# Mutating a minibinder against a nematode glucuronosyltransferase

The target was a glucuronosyltransferase, or possibly one domain of it, from the root-knot nematode Meloidogyne enterolobii. Its site comprised an exposed strand, neighbouring polar loops and a largely hydrophobic helix face.

Target sequence: MIEHFSVDPNTKFFISHCGQNSLTEAIYAGVPLICIPNMVDQFLNASLVEHLGIGIYVSLVWRDNENKAHRNPNFEVEFINAVAEMFKEGNRYQQAITELRDKILSNYNNGFTAKNVFLQTIKSVVGV

Starting 64-residue minibinder: MRRRRRRETREERRRRYLRELVDGVVEALRNNGWHVTVDSDGGTIELYRKSEKAPAVIPVKLDR

Here is the predicted structure of the unmutated complex.
């Protein structure tokens, strides 16, 4: 079964810590992300989003060698710039996530099982 | 017996991170001319520009 985020026509992007569930929902909805991670798995997913070109990674905090959080003093500027990019007509993040979603859906239509299609499609796009 | 300092629970930490994210995002948007409404349950942020007729809806999603 393919799960879809219900899409309001006015939805331009998701703002998320980019946990696995939020990333999955955004990809199936075809809606790009601004990722603002705060935990280890979220930092990894935010890097994946950036690498795939389906969103923008913005740091609210960074963590030192003792895992202590430090506020990014440039967060506001960086975040507002990301918002501006997401509102641009024909932005590349929207194009990239639409292409990724269509590839995943194509693999379902070719008889692949639902359980591993998402992960296998992502792995093929990032090159192992 | 009891320690005077308490460790933050996993759920308390997740709620704190959500508040920090929402507060930072809302502050940034409002300082830059956006009208912002926050959904208390789902972490969804709806925002409007002054001159726009329809809102841009921006869900904020946090994993547990």
């Amino acid at each position: 079964m393919i799960e879809h985020f219900s899409v309001d026509p006015n939805t331009k992007f998701f703002i998320s810590h980019c946990g696995q569930n939020s990333l999955t929902e955004a990809i199936y909805a075809g809606v790009p992300l601004i990722c603002i991670p705060n935990m280890v798995d979220q930092f990894l997913n935010a890097s994946l989003v950036e690498h795939l070109g389906i969103g923008i990674y913005v740091s609210l905090v960074w963590r030192d060698n003792e895992n202590k959080a430090h506020r990014n003093p440039n967060f506001e500027v960086e975040f507002i710039n990301a918002v501006a990019e997401m509102f641009k007509e024909g932005n590349r993040y929207q194009q990239a996530i639409t292409e990724l979603r269509d590839k995943i859906l194509s693999n379902y239509n070719n008889g692949f099982t639902a359980k591993n299609v998402f992960l296998q499609t992502i792995k093929s796009v990032v090159g192992v | 017996m009891r320690r005077r300092r308490r460790r933050e629970t996993r759920e308390e930490r997740r709620r704190r991170y959500l508040r920090e994210l929402v507060d930072g995002v809302v502050e940034a948007l409002r300082n830059n001319g956006w009208h912002v409404t926050v959904d208390s349950d789902g972490g969804t942020i709806e925002l409007y520009r002054k001159s726009e007729k329809a809102p841009a809806v921006i869900p904020v999603k946090l994993d547990r």

The binder's first helix lay against the target's Glu76, Phe79 and Ile80, while its third strand paired with the target strand at Ile15. Each mutant was compared with the current lead, initially this starting design. All structures and binding effects here came from computation rather than measurement.

## Aspartate 63 to leucine

Given aspartate 63 to leucine, the model expected essentially unaltered binding. This binder loop position gave up its hydrogen bond to target Ser22 but touched His17 and Asn21, perhaps an even trade.

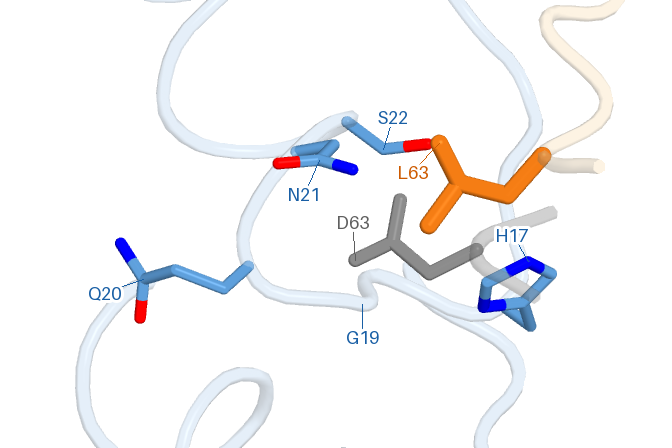
Aspartate 63 to leucine near target His17, Gly19 and Ser22, with the old side chain gray, the new one orange and target residues blue. Throughout, dashed lines are the polar contacts of just the one model drawn; the text follows the consensus of the predictions, so the two can differ.

## Aspartate 63 to glycine

When it came to aspartate 63 to glycine, predicted binding stayed about where it was. Glycine only grazed target His17, suggesting that the starting design depended little on this side chain.

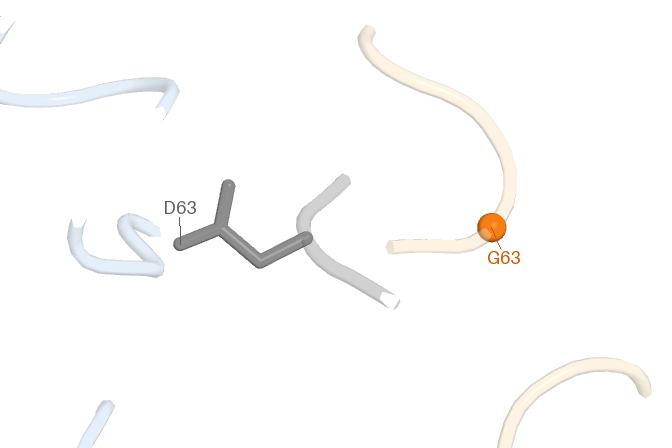
Aspartate 63 to glycine, with the old binder overlaid on the new pose.

## Lysine 61 to histidine

Lysine 61 to histidine had little effect on predicted binding. The salt bridge to target Glu25 disappeared, but the binder strand kept its backbone bond to Ile15 and added one to Phe13, possibly compensating.

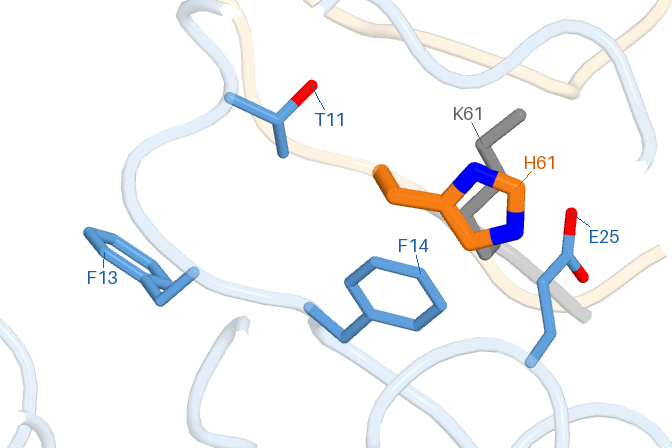
Lysine 61 to histidine near target Phe14 and Glu25, with the binders overlaid.

## Valine 57 to proline

The model said valine 57 to proline left the interface about as strong. Valine had only brushed the target loop around Asn10, so little was apparently forfeited when proline made no stable contact.

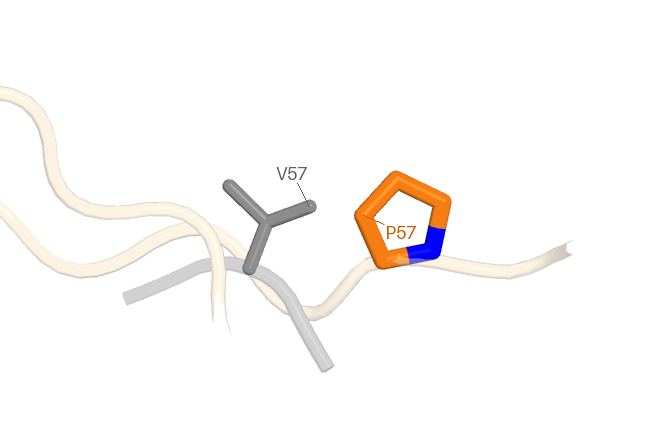
Valine 57 to proline, with the old binder overlaid on the new pose.

## Alanine 28 to phenylalanine

The predicted verdict on alanine 28 to phenylalanine was greatly reduced binding. Alanine had nestled against target Glu76, Phe79 and Ile80, whereas the mutant could not be placed reliably. A rigid ring may not have fitted between the helices.

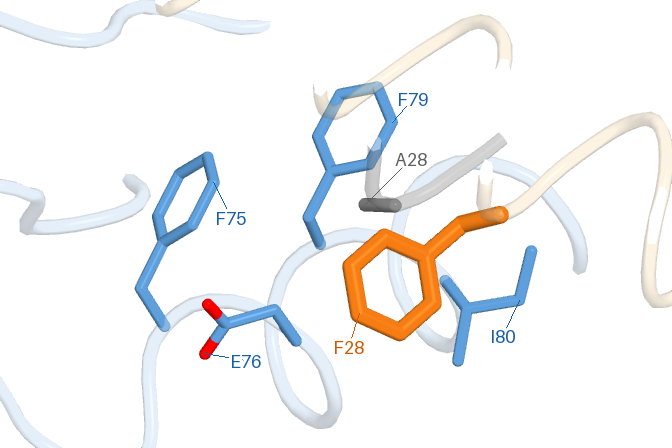
Alanine 28 to phenylalanine beside target Glu76, Phe79 and Ile80.

## Leucine 29 to tryptophan

Given leucine 29 to tryptophan, the model expected sharply diminished binding. From the binder helix, tryptophan reached beyond target Phe79 to Phe13, Ile15 and Val83, but binder Val60 lost Ile15. Its bulk may have crowded the paired strands.

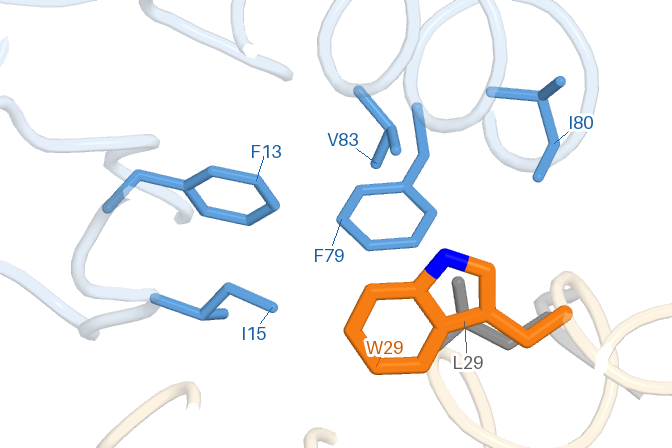
Leucine 29 to tryptophan among target Phe13, Ile15, Phe79 and Val83.

## Proline 59 to tyrosine

With proline 59 to tyrosine, predicted binding hardly moved. Tyrosine preserved the strand's contacts with target Thr11, Phe14 and Ile15, and reaching Asp8 brought no evident benefit.

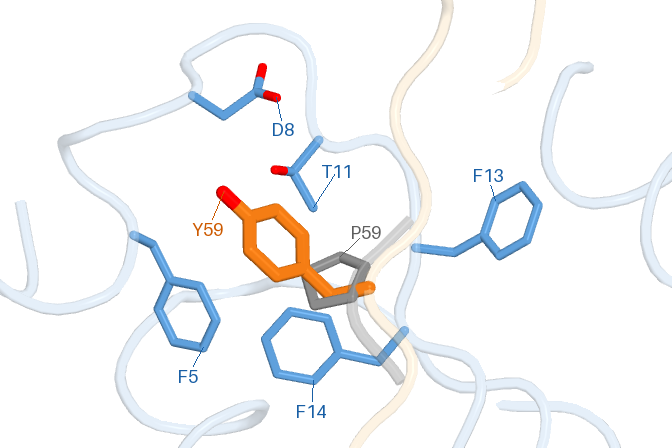
Proline 59 to tyrosine near target Asp8, Thr11 and Phe14.

## Valine 57 to alanine

Valine 57 to alanine made little difference to predicted binding. The shorter side chain lost only glancing contact with the target loop from Asp8 to Phe13.

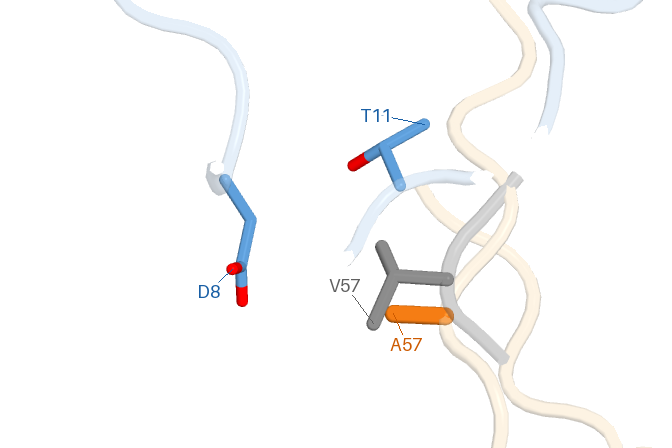
Valine 57 to alanine near target Asp8 and Thr11.

## Alanine 28 to leucine

The model said alanine 28 to leucine strengthened the interface. Leucine met the same target Glu76, Phe79 and Ile80, probably filling the space better than alanine while adapting more readily than phenylalanine. Binder Leu29 gained target Val83 and binder Arg49 reached Phe87, although binder Leu21 lost His17 and Ile36. This mutant became the current lead.

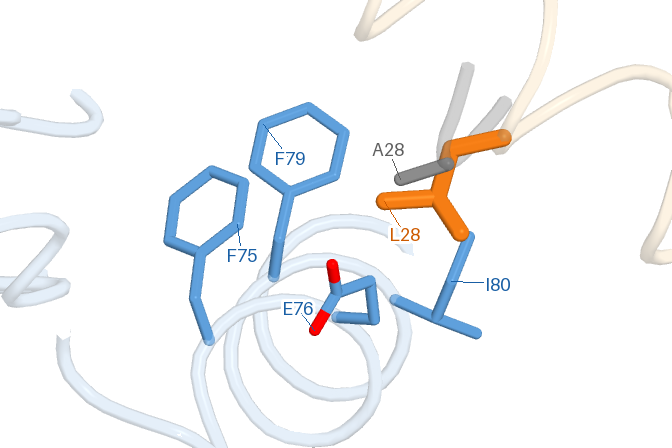
Alanine 28 to leucine beside target Glu76, Phe79 and Ile80.

## Proline 59 to arginine

The predicted verdict on proline 59 to arginine was much weaker binding. Backbone pairing survived, but contact with target Thr11 went, and binder Arg49 left Phe87. A flexible, charged chain may have suited this surface less than the proline or tyrosine rings.

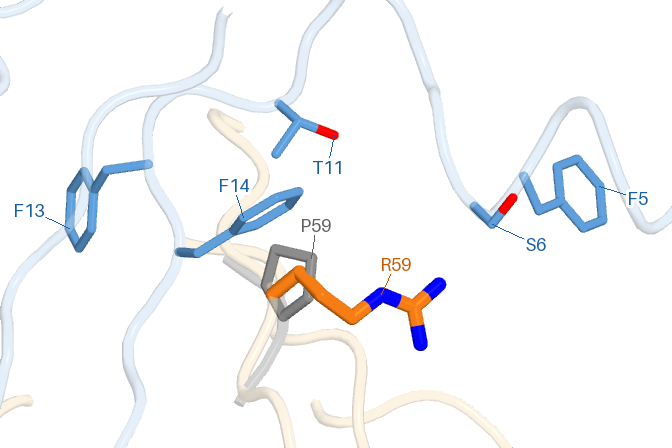
Proline 59 to arginine near target Thr11, Phe13 and Phe14.

## Arginine 49 to isoleucine and lysine 61 to asparagine

Given arginine 49 to isoleucine with lysine 61 to asparagine, the model expected greatly diminished binding. Isoleucine kept target Phe87 and removed a positive charge near Lys12. However, asparagine reduced the Glu25 salt bridge to a hydrogen bond, and binder Leu28 lost Phe79 and Ile80. This mutant alone could not apportion blame.

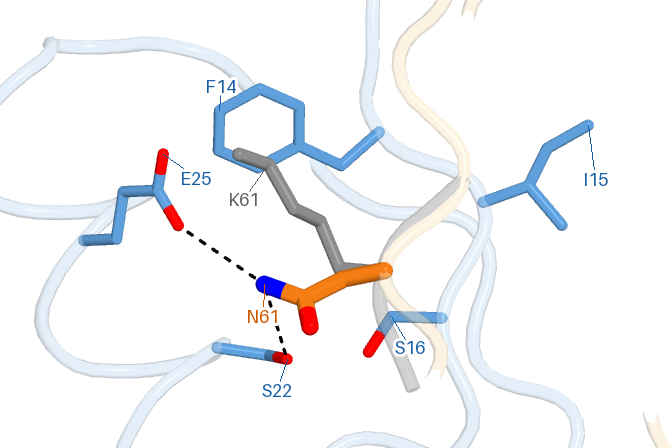
Lysine 61 to asparagine near target Ile15 and Glu25.

## Arginine 49 to glutamate and proline 59 to histidine

When it came to arginine 49 to glutamate with proline 59 to histidine, predicted binding got far worse. Glutamate removed the like-charge pairing with target Lys12, and histidine added a hydrogen bond to Thr11. Binder Leu28 lost target Ile80, but the contacts hardly explained so large a drop.

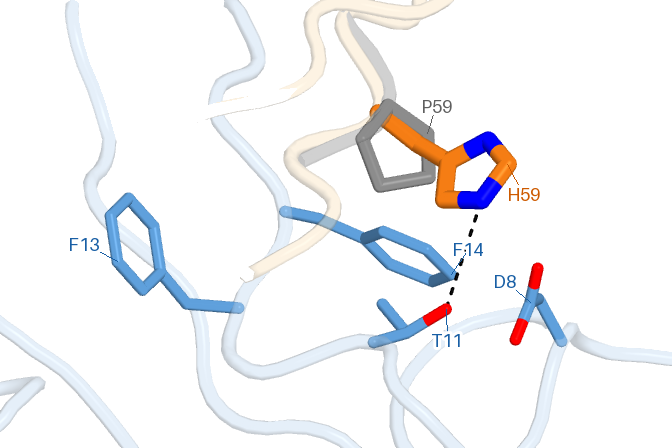
Proline 59 to histidine near target Thr11 and Phe14.

## Lysine 61 to asparagine

Lysine 61 to asparagine alone greatly weakened predicted binding. The backbone bonds remained, but contact with target Phe14 and the Glu25 salt bridge vanished. Histidine, tolerated in the starting design, had at least touched Phe14, so reach may have mattered alongside charge.

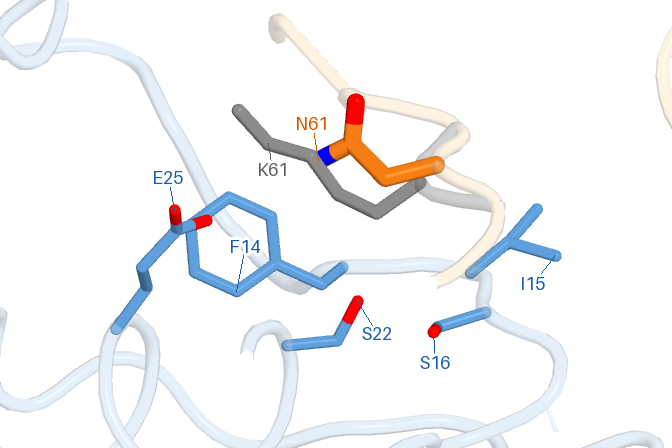
Lysine 61 to asparagine near target Phe14, Ser16 and Glu25.

## Valine 57 to proline in the current lead

The model said valine 57 to proline now severely weakened the interface. In this lead, valine made backbone hydrogen bonds to target Asn10 and Lys12. Proline, lacking an amide hydrogen, lost them, and the binder shifted. A once tolerated mutation apparently now had something to break.

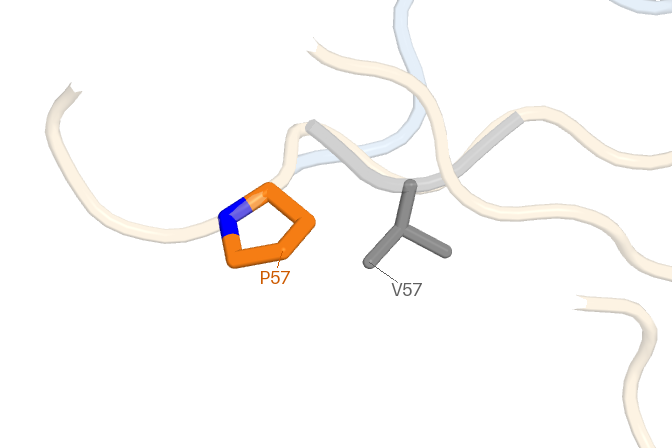
Valine 57 to proline, with the old binder overlaid on the new pose.

## Aspartate 63 to glutamine

The predicted verdict on aspartate 63 to glutamine was greatly reduced binding. Aspartate was more engaged here than at the start, hydrogen bonding to target Asn21, Ser22 and Gln42. The longer, neutral glutamine touched Gly19 and Gln42 without those bonds, which probably explained the loss.

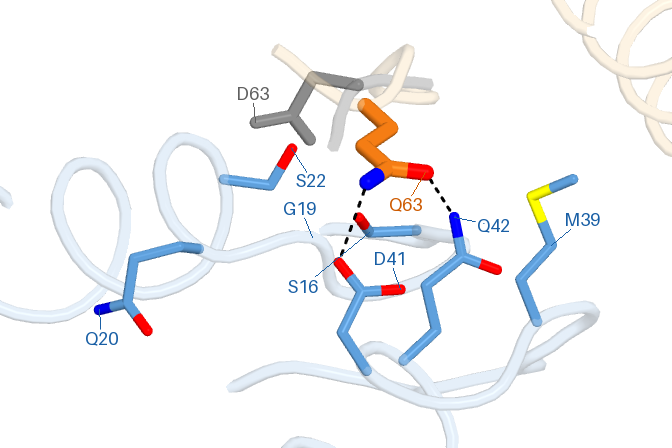
Aspartate 63 to glutamine near target Gly19, Ser22 and Gln42.

## Alanine 54 to isoleucine

Given alanine 54 to isoleucine, the model expected much weaker binding. Both versions of this binder loop residue merely skimmed target Asn10, leaving the result unexplained by contacts.

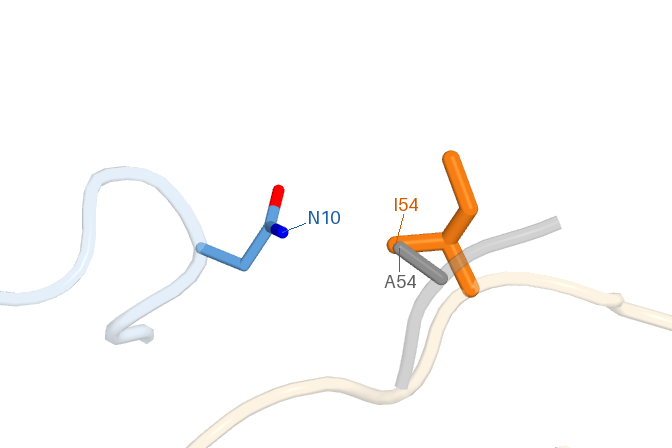
Alanine 54 to isoleucine near target Asn10.

## Lysine 61 to arginine and aspartate 63 to glutamate

With lysine 61 to arginine and aspartate 63 to glutamate, predicted binding got worse. Arginine reproduced lysine's contacts, including the salt bridge to target Glu25, whereas glutamate lost aspartate's hydrogen bonds. That pointed toward glutamate's extra length, though neither mutation was tested alone.

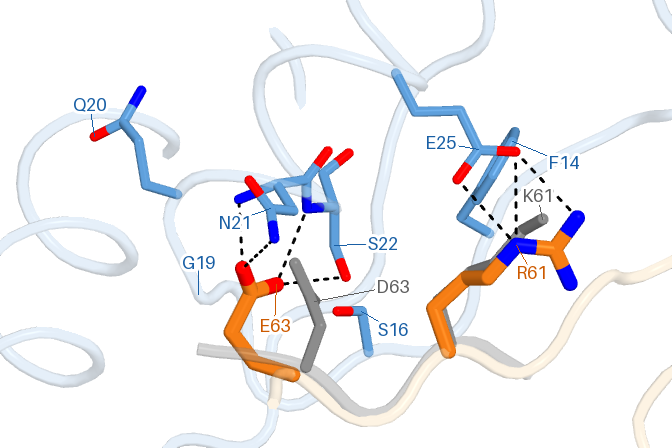
Lysine 61 to arginine and aspartate 63 to glutamate near target Gly19, Ser22 and Glu25.

## Arginine 13 to alanine and valine 25 to phenylalanine

Arginine 13 to alanine with valine 25 to phenylalanine improved predicted binding. Helix position 13 made no lasting target contact either way. Valine had touched only target Phe79, while phenylalanine also reached Ile15 and Ile36, and binder Tyr17 gained a hydrogen bond to target His17. Filling that hydrophobic space was a plausible cause, although the mutations were never separated. Both entered the current lead.

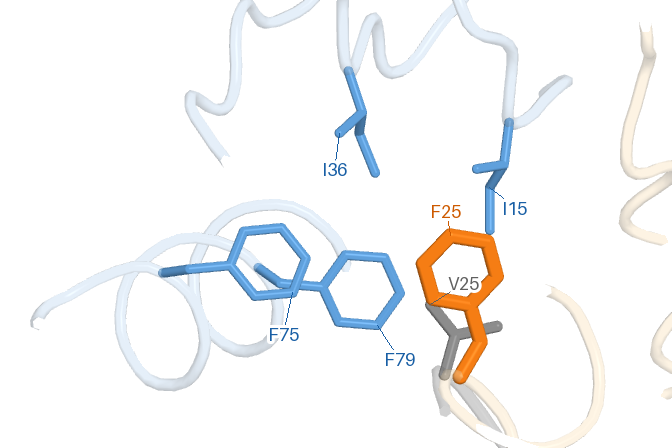
Valine 25 to phenylalanine among target Ile15, Ile36 and Phe79.

## Aspartate 63 to leucine and arginine 64 to leucine

The model said aspartate 63 to leucine with arginine 64 to leucine badly weakened the interface. The binder shifted: Leu63 exchanged aspartate's hydrogen bonds at target Gly19 and Ser22 for backbone pairing with Ile15 and His17, and Leu64 settled against Ser16 and His17. Binder Leu47 and Ala56 lost target Phe87, so the new contacts seemingly came at the expense of the overall fit.

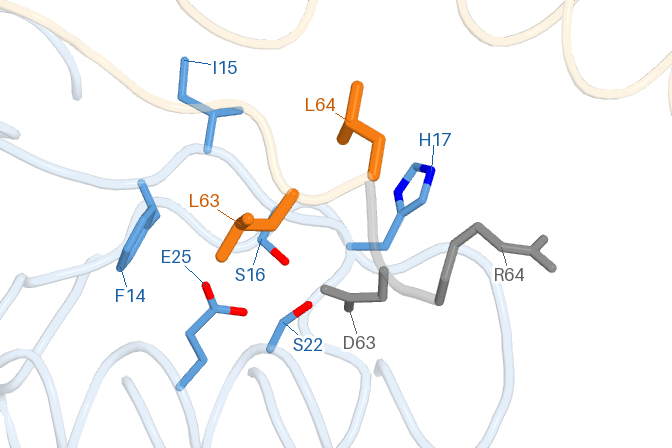
Leucines replacing aspartate 63 and arginine 64 near target Ile15, His17 and Ser22, with the binders overlaid.

## What this target wants from a binder

The best design combined arginine 13 to alanine, valine 25 to phenylalanine and alanine 28 to leucine. Its interface was confidently modelled, and its predicted binding was far better than at the start.

Final sequence: MRRRRRRETREEARRRYLRELVDGFVELLRNNGWHVTVDSDGGTIELYRKSEKAPAVIPVKLDR

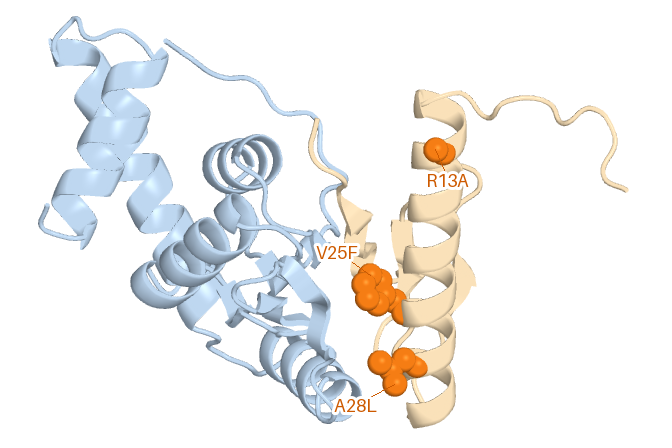
The final complex, with the target pale blue, the binder pale orange and mutated side chains as orange spheres.

The predictions favored hydrophobic side chains sized to their spaces on the binder helix: phenylalanine at 25 against target Ile15, Ile36 and Phe79, and leucines at 28 and 29 against the helix bearing Phe79. They disfavored phenylalanine at 28 and tryptophan at 29.

Along the binder strand, they favored a residue at 57 able to pair its backbone with the target, proline at 59 (tyrosine was tolerated early), and a long, positive side chain at 61 reaching target Phe14 and Glu25. In the following loop, they favored a short aspartate at 63 bonding to target Ser22. Once Leu28 was present, changes to avoid included proline at 57, arginine at 59, asparagine at 61, glutamine at 63 and isoleucine at 54, so tolerance in an early design was a poor guide to a later one.